# Minibinder edits against a Pseudanabaena nucleotidyltransferase domain protein

The target is a polymerase beta nucleotidyltransferase domain-containing protein from Pseudanabaena.

Target sequence: MSEIINTPNRPLSELKQLVPNLVQEIPFLKLLILFGSRSTEQNHEDSDYDFALIYDREIYQDWKTKGGSWFGLYSIFENIFELPNEAVDLVDLNRCSEILAHVIACDGKLLYEKRSGEYDEFLKRSLMSHEQTKKMRQEQRQSLERKLQMLGV

Starting binder sequence: MSRASRLLRRAVKQAIKRAEILGAPLDFTEEELRIYERLQEIFANGDDPVDFAADPENFDFIGRYANHAPDNVEELRRQIERERRR

Backbone model:
């Protein structure tokens, strides 16, 4: 019995060729990054595609008042990149945690920037040293411990 | 599978992956660990998460670790409520 391939393999070059079609559908897009296993070529046959977005907030909010929604973007990405249902993961880089942005900056590959330098600015803002990530995790742990002590746990 | 179930399965997958990225399981409370392990089972088995996520504590966990903005979390909750009323 042959195995069923759940998600087609779309190499980076093929994704880049489709980006102009995506931009026509979502003109608020400023930066698009592929990250995760598909960007590091450590993917499995059922791995999803992890995309991270920076967008113009005013244009995005206007688009939402006209019926758009964050969850509507999944269908747009699936249609444009010809990916099956549940194969797309989207990260809102305008509103994500610092450590998640750091991981995306480390592993990500650029698919689109509206203006030259936006990717470099993202990298400068988002890359942290190993000491910074360790300190942040320690602070999160200490904050949780203080909350638990207040609750008598 | 319904639209709400599909969105929720994506959110469950995201929550599992992002909790791992954050290193958060090392610091989970007993209740958080129980929720996390159940989500892993639900996702691995291909089960529909809708009934599990209807519990407010389980839903809050999913939203927190899927890293969704508050307005997106509220939209997802409304879609789950619509699905369960049908």
């Amino acid at each position: 019995m042959s195995e069923i391939i759940n998600t087609p393999n779309r190499p980076l070059s093929e994704l880049k060729q489709l980006v102009p079609n995506l931009v026509q559908e979502i003109p608020f897009l400023k930066l698009l990054i592929l990250f995760g296993s598909r960007s590091t070529e450590q993917n499995h046959e059922d791995s999803d595609y992890d995309f991270a977005l920076i967008y113009d907030r005013e244009i995005y909010q206007d688009w939402k008042t006209k019926g758009g929604s964050w969850f509507g973007l999944y269908s747009i990405f699936e249609n444009i990149f010809e990916l099956p249902n549940e194969a797309v993961d989207l990260v809102d880089l305008n509103r994500c945690s610092e450590i998640l942005a750091h991981v995306i900056a480390c592993d990500g590959k650029l698919l689109y920037e509206k203006r030259s330098g936006e990717y470099d600015e993202f990298l400068k803002r988002s890359l942290m040293s190993h000491e910074q990530t360790k300190k942040m995790r320690q602070e999160q742990r200490q904050s949780l411990e203080r909350k638990l002590q207040m609750l008598g746990v | 599978m319904s639209r709400a179930s599909r969105l929720l399965r994506r959110a469950v997958k995201q929550a599992i992956k992002r909790a791992e990225i954050l290193g958060a399981p090392l610091d989970f409370t007993e209740e958080e660990l129980r929720i996390y392990e159940r989500l892993q089972e639900i996702f691995a088995n291909g089960d529909d998460p809708v009934d599990f996520a209807a519990d407010p504590e389980n839903f809050d966990f999913i939203g927190r670790y899927a890293n969704h903005a508050p307005d997106n979390v509220e939209e997802l909750r409304r879609q789950i409520e619509r699905e369960r009323r049908r």

All structures and changes in binding described here are computational predictions, and none has been confirmed by measurement.

## Design 1: N to I at position 72

With N changed to I at position 72, in helix 5, the binder is predicted to hold the target about as well as the starting sequence does. Both side chains rest against the target's aromatic W70 and F71. The pose shifts, and binder R10 loses its hydrogen bond to target N85. New contacts form with target L100 and L144, but binder R64 also moves near the like-charged target K147. A more hydrophobic side chain brings no net benefit, so the starting sequence remains the working design.

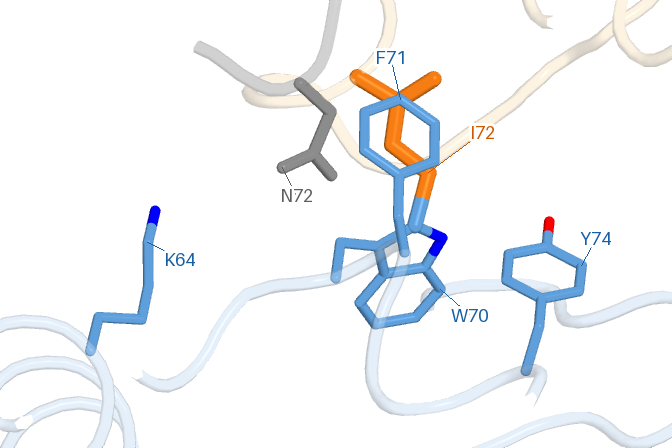
N to I at binder position 72 near target K64, W70, F71 and Y74, with the old side chain in gray, the new one in orange and target residues in blue. The close-ups each come from a single predicted structure, whose polar contacts are dashed; the description keeps to bonds found in a majority of the models.

## Design 2: R to W at position 10

Comparing R to W at position 10, in helix 1, with the working design, the predicted advantage goes to the working design. Binder R10 lies against target Y74, forms a salt bridge with target E78 and hydrogen-bonds to target N85. Tryptophan is bulky and cannot supply that charge pairing. The variant has no reliably modelled placement on the target, so its contacts are unknown and the cause of the loss is uncertain. R10 stays.

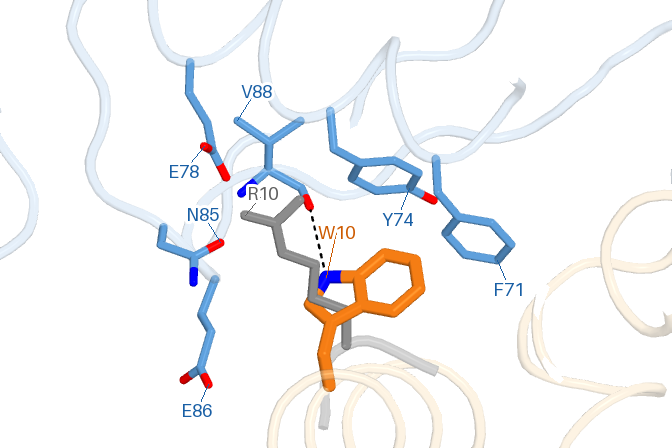
R to W at binder position 10, with target F71, Y74, E78, N85, E86 and V88.

## Design 3: H to Y at position 68

The predicted outcome of H to Y at position 68, in the loop before helix 5, is a large gain in binding. Histidine touches only target F71, whereas tyrosine lies against both W70 and F71. The larger ring probably covers this aromatic patch more fully. The gain comes even though binder R10 loses its hydrogen bond to target N85 and binder Q14 loses its bond to target D89. This variant becomes the working design.

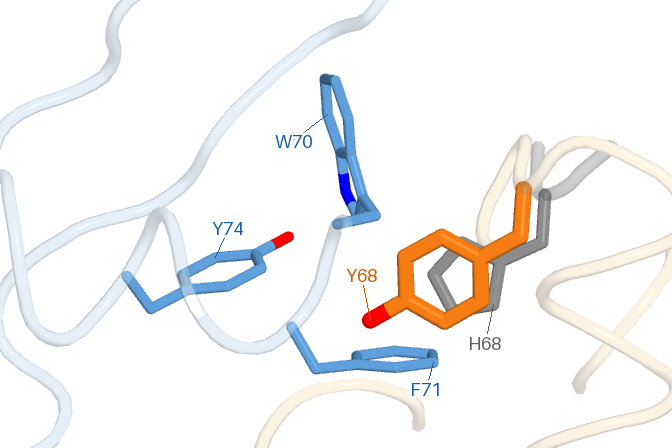
H to Y at binder position 68, with the old binder laid onto the new pose and target W70, F71 and Y74 shown.

## Design 4: R to E at position 10

The expected consequence of R to E at position 10 is greatly weakened binding. In the working design, binder R10 meets target Y74, pairs with target E78 and hydrogen-bonds to the backbone of target V88. Glutamate retains only the Y74 contact and puts a negative charge near target D89. New contacts from binder K13 to target D89 and binder D27 to target R141 do not compensate. Together with the tryptophan result, this suggests that the acidic surface here needs a positive partner. The edit is dropped.

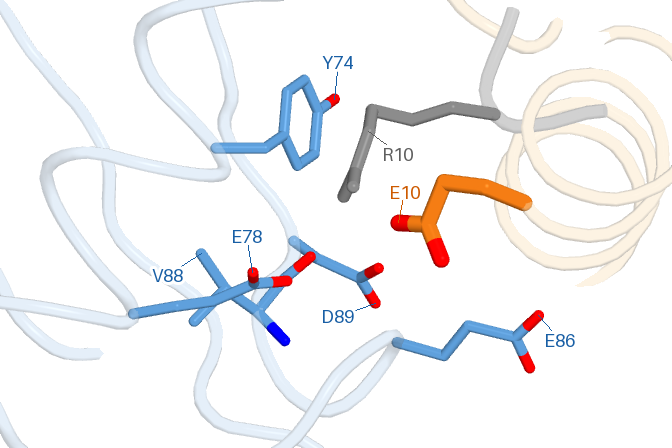
R to E at binder position 10, with target Y74, E78, E86, V88 and D89.

## Design 5: N to F at position 67

For N to F at loop position 67, predicted binding is lower. Binder N67 hydrogen-bonds to the backbone of target R95 and touches target C96. Phenylalanine gives up those contacts and turns to target W70 and F71. The pose shifts, separating binder Y68 from target W70 and binder R18 from target L100, although binder L22 reaches L100 and binder D71 pairs with R95. The new ring may compete with Y68 for a patch that is already covered. N67 is retained.

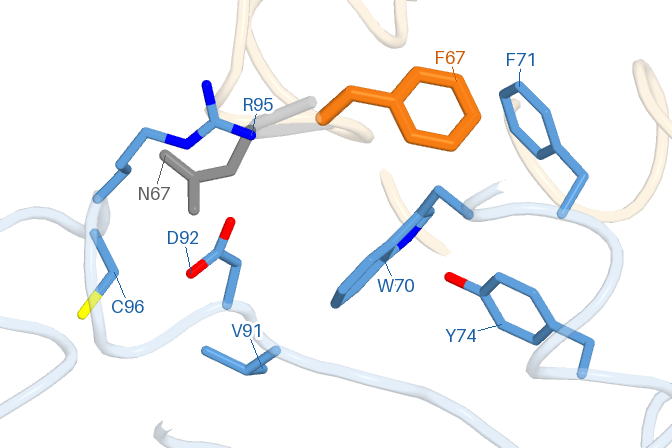
N to F at binder position 67, with target W70, F71, Y74, V91, D92, R95 and C96.

## Design 6: I to M at position 21

With I changed to M at position 21, in helix 1, the binder is expected to bind much more weakly. Isoleucine sits against the hydrophobic target residues L100 and V103, which methionine only grazes. Binder Q14 regains its hydrogen bond to target D89, but binder N67 loses its bond to the target R95 backbone and binder Y68 leaves target W70. The compact, branched isoleucine seems to fit this surface better than a flexible chain does. The working design keeps I21.

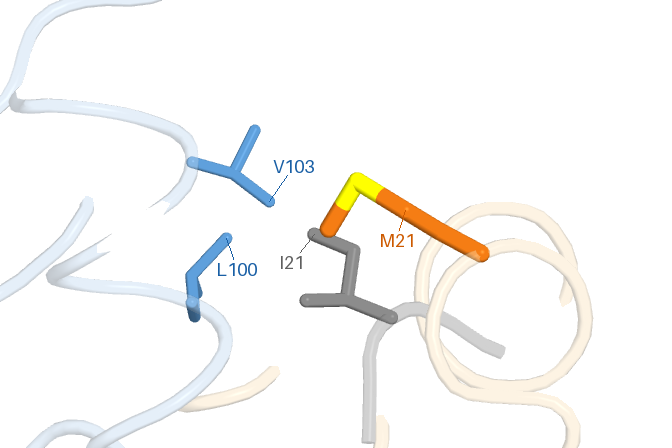
I to M at binder position 21, with target L100 and V103.

## Design 7: N to Q at position 72

Between N to Q at position 72 and the working design, the prediction favors the working design. Glutamine keeps the contacts with target W70 and F71, and its longer side chain adds a hydrogen bond to target D92. However, binder Y68 loses touch with W70. Since the shorter isoleucine was tolerated in the starting sequence, the trouble may be extra reach that disturbs the neighboring tyrosine. The edit is not kept.

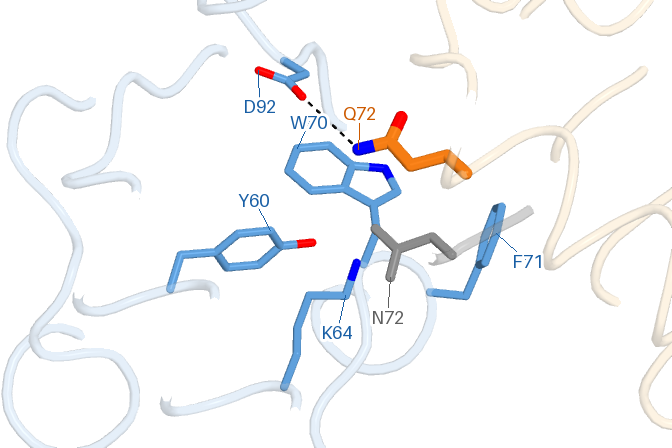
N to Q at binder position 72, with target Y60, K64, W70, F71 and D92.

## Design 8: Q to K at position 14

The computed outcome of Q to K at position 14, in helix 1, is a large loss of binding. Binder Q14 hydrogen-bonds to target Y74 and rests against target D89. Lysine trades the Y74 bond for a salt bridge with D89 and a hydrogen bond to the target L90 backbone. Meanwhile, binder R10 and R18 lose their bonds to the backbone of target V88 and L90, respectively, and binder I21 leaves target L100. An attractive charge pair apparently cannot make up for this disruption along the helix. Q14 remains.

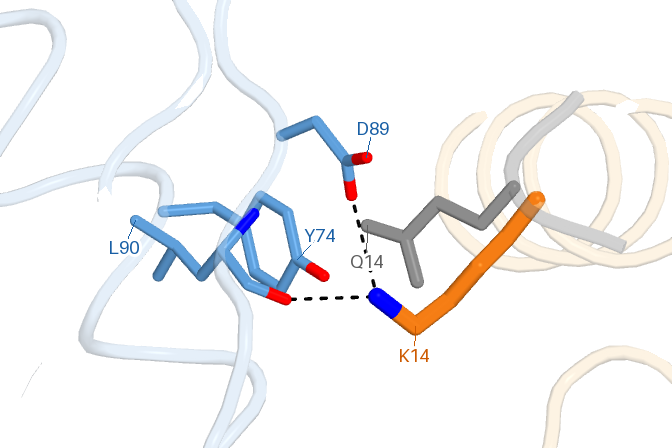
Q to K at binder position 14, with target Y74, D89 and L90.

## Design 9: Q to F at position 14

Changing Q to F at position 14 is predicted to weaken binding sharply. Phenylalanine lies against target Y74 and D89, but it cannot hydrogen-bond to the tyrosine as glutamine does, and it places a nonpolar ring beside a carboxylate. Lysine and phenylalanine both forfeit the Y74 bond, which suggests that this bond matters. The working design is unchanged.

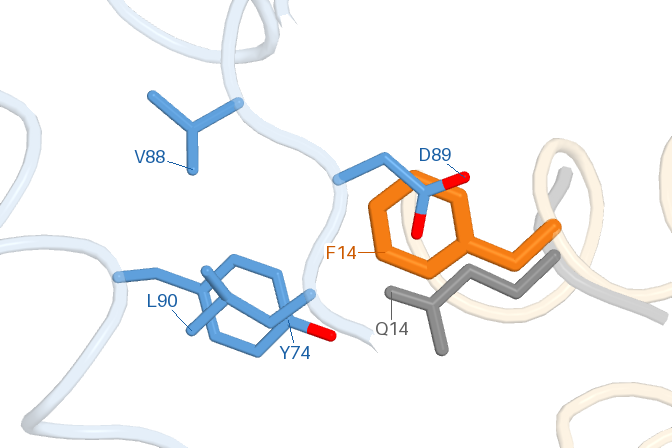
Q to F at binder position 14, with target Y74, V88, D89 and L90.

## Design 10: Y to G at position 68

For Y to G at position 68, modelled binding is much lower. Glycine removes the ring that covers target W70 and F71 and makes no lasting contact of its own. The pose shifts, and binder R18, N67 and D71 lose their respective contacts with target L100, R95 and K64. The order of tyrosine, histidine and glycine suggests that a large ring anchors this loop, though glycine may also make the loop more flexible. Y68 stays.

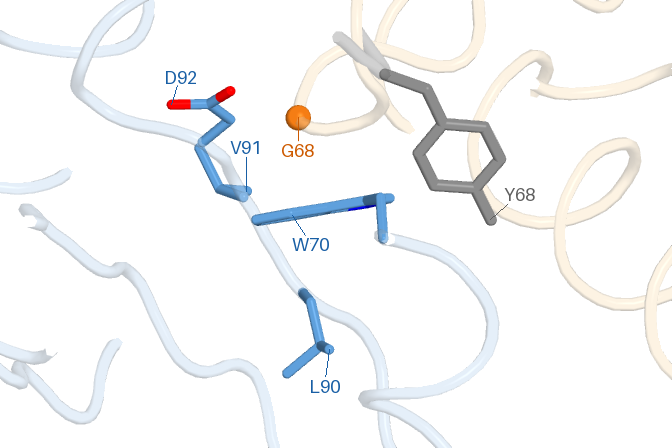
Y to G at binder position 68, with the old binder laid onto the new pose and target W70, L90, V91 and D92 shown.

## Design 11: Q to E at position 14

With Q changed to E at position 14, the binder is predicted to bind the target better. Glutamate preserves the hydrogen bond to target Y74 and the contact with target D89, while also lying against Y74 and bonding to the target L90 backbone. Binder K13 gains a salt bridge with D89, and binder L22 reaches target L100.

Binder E14 is close to the like charge of target D89, which would normally be unfavorable. The nearby binder lysines may offset that repulsion, leaving the benefit of a good hydrogen-bond acceptor with the same reach as glutamine. The edit joins Y68 in the working design.

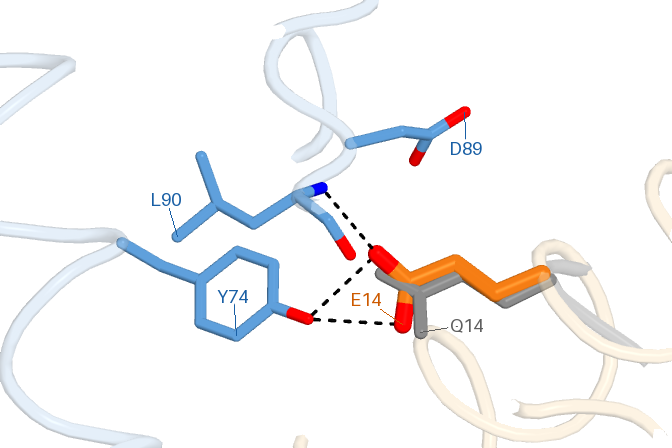
Q to E at binder position 14, with target Y74, D89 and L90.

## Design 12: E to D at position 14

Setting E to D at position 14 against the working design gives a predicted advantage to the working design. Aspartate still hydrogen-bonds to target Y74 and still sits near the negative target D89, but it no longer nestles against either or reaches the target L90 backbone. Binder R18 replaces binder K13 in pairing with D89. The shorter side chain seems to keep the charge penalty while losing the close fit. E14 is retained.

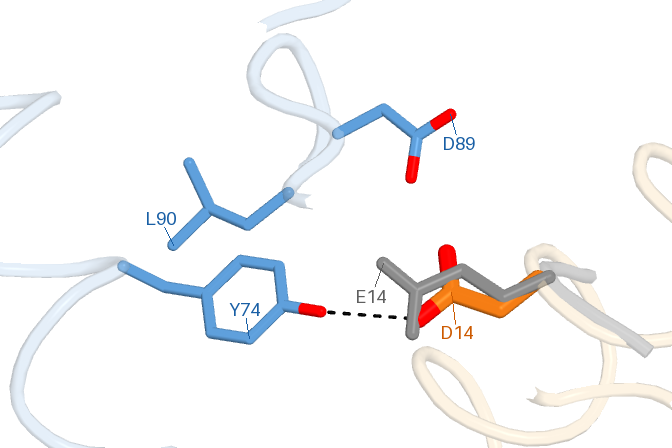
E to D at binder position 14, with target Y74, D89 and L90.

## Design 13: L to A at position 26

The predicted outcome of L to A at position 26, in the loop after helix 1, is a large loss of binding. Leucine only brushes target Q140, and alanine has no consistent target contact, yet the binder adopts a different pose. So small a change in direct contact does not explain the result. L26 may instead support the binder's own shape, and it stays in the working design.

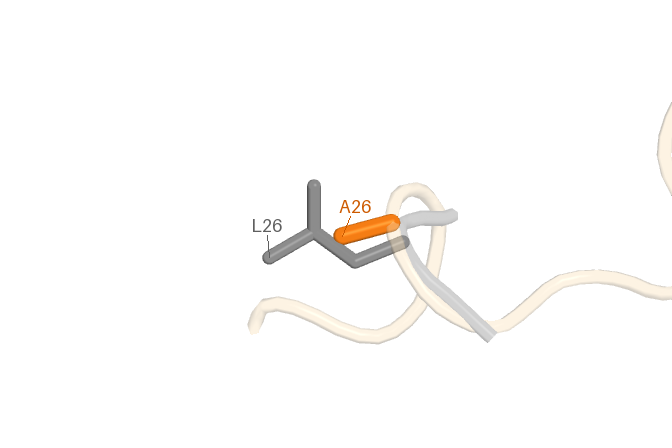
L to A at binder position 26, with the old binder laid onto the new pose and no target residue near enough to draw.

## Design 14: R to Q at position 9

The expected consequence of R to Q at position 9, in helix 1, is essentially preserved binding. Binder R9 forms a salt bridge with target E86, while glutamine makes no persistent contact with the target. That salt bridge appears to contribute little, perhaps because water competes for the charges. With no gain from the edit, the working design keeps R9.

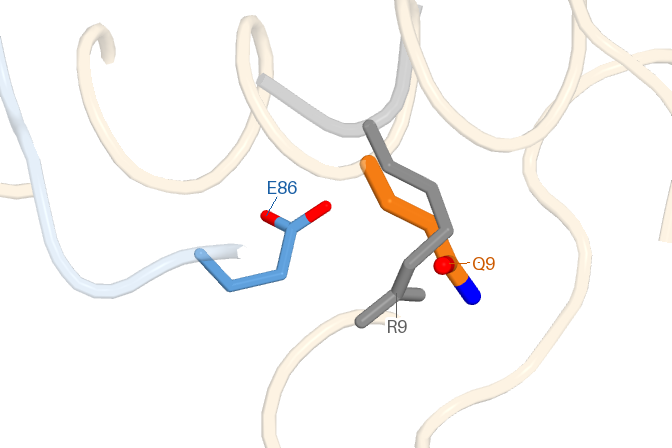
R to Q at binder position 9, with target E86.

## Design 15: L to N at position 7

For L to N at position 7, in helix 1, predicted binding is higher. Both residues touch target F71, so the direct contact does not account for the gain. Elsewhere, binder Y68 acquires a hydrogen bond to target Y74, binder R10 switches its hydrogen bond from the target V88 backbone to target N85, and binder L22 leaves target L100. The smaller, polar asparagine may let its neighbors settle more favorably. N7 is carried into the working design.

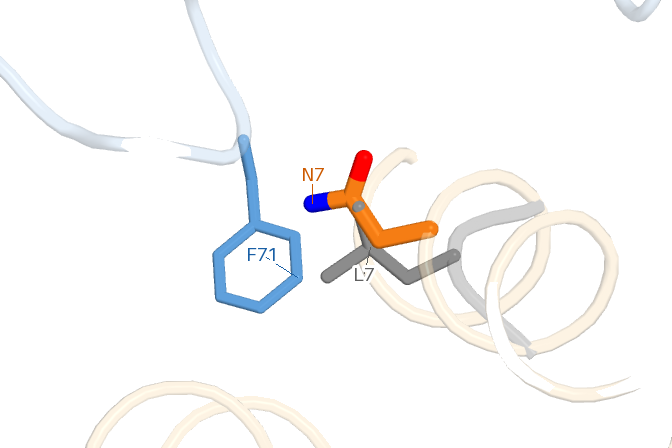
L to N at binder position 7, with target F71.

## Design 16: N to R at position 7

With N changed to R at position 7, the binder is expected to bind less well. Arginine also lies against target F71 and gains no salt bridge, and the contacts offer no clear cause for the loss. Asparagine outperforms both leucine and arginine, so a small, neutral polar side chain may suit this spot. N7 remains.

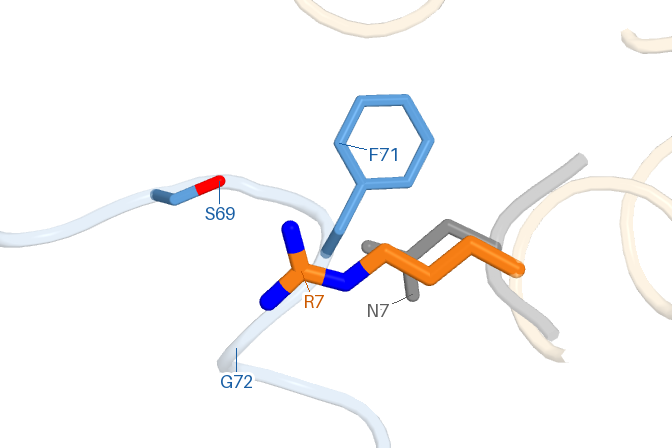
N to R at binder position 7, with target S69, F71 and G72.

## Design 17: N to D at position 67

N to D at position 67 and the working design come out roughly tied in predicted binding. Binder N67 now hydrogen-bonds to the backbone of target D92 and R95. Aspartate instead forms a salt bridge with R95, bonds to it through the binder's own backbone, touches target C96 and hydrogen-bonds to the target S97 backbone. One polar network seems to substitute for the other, an option that phenylalanine lacks. The working design keeps N67.

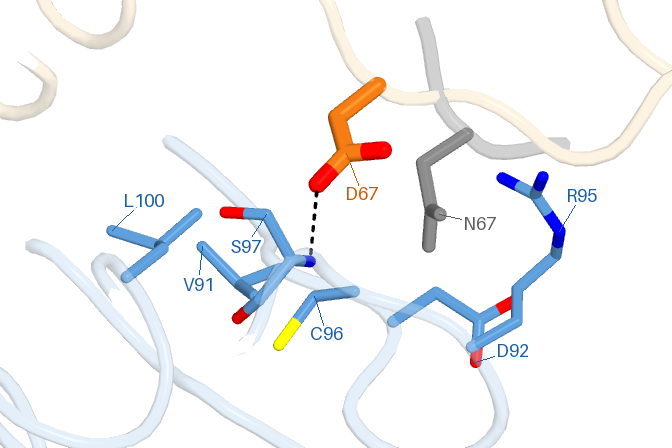
N to D at binder position 67, with target V91, D92, R95, C96, S97 and L100.

## Design 18: L to I at position 76

The modelled outcome of L to I at position 76, in helix 5, is a large loss of binding. Both side chains rest on target F71, but binder K13, over in helix 1, loses its close packing against target D48 and its salt bridge with target D89. The local contacts do not explain the drop. Isoleucine branches nearer the backbone and is less favorable in a helix, so it may alter how the binder's helices sit together. L76 stays.

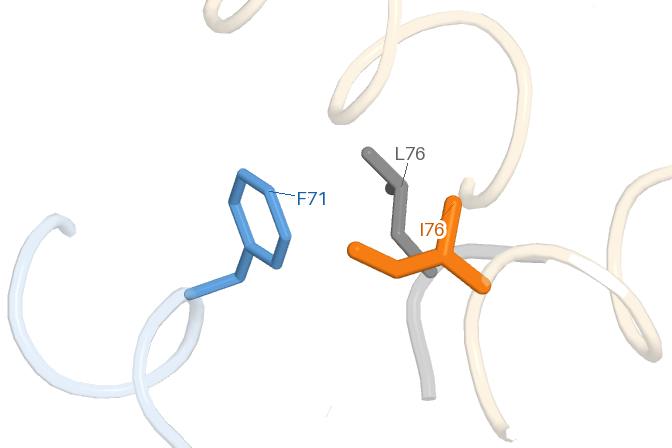
L to I at binder position 76, with target F71.

## The final design

The best binder is design 15, which combines L to N at position 7, Q to E at position 14 and H to Y at position 68. It is predicted to bind far better than the starting sequence, and its interface is modelled with confidence.

Final sequence: MSRASRNLRRAVKEAIKRAEILGAPLDFTEEELRIYERLQEIFANGDDPVDFAADPENFDFIGRYANYAPDNVEELRRQIERERRR

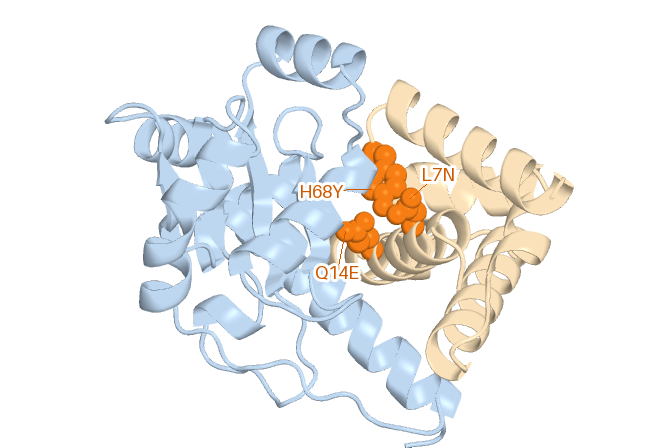
The whole final complex, with the target in pale blue, the binder in pale orange and the side chains changed from the start as orange spheres.

## What this target wants from a binder

The predictions favor good coverage of the target's aromatic W70 and F71. Tyrosine at binder position 68 provides it best among the residues tried, supported by N7, N72 and L76. Another ring at position 67 or a longer side chain at 72 pulls that tyrosine off W70. Position 67 does better with asparagine or aspartate, which can bond to the target loop around R95.

Along helix 1, the predictions favor arginine at position 10, facing target Y74 and E78, and glutamate at 14, long enough to reach both target Y74 and the L90 backbone. Binder K13 and K17 pair with the acidic target surface around D48 and D89, though neither is tested directly. Branched I21 suits the hydrophobic target L100 and V103, while the salt bridge from binder R9 appears dispensable.

The predictions argue against removing the positive charge at position 10, placing lysine, phenylalanine or aspartate at 14, or putting arginine at 7. They also favor leaving binder I21, L26 and L76 alone, since even modest hydrophobic substitutions there carry large computed losses.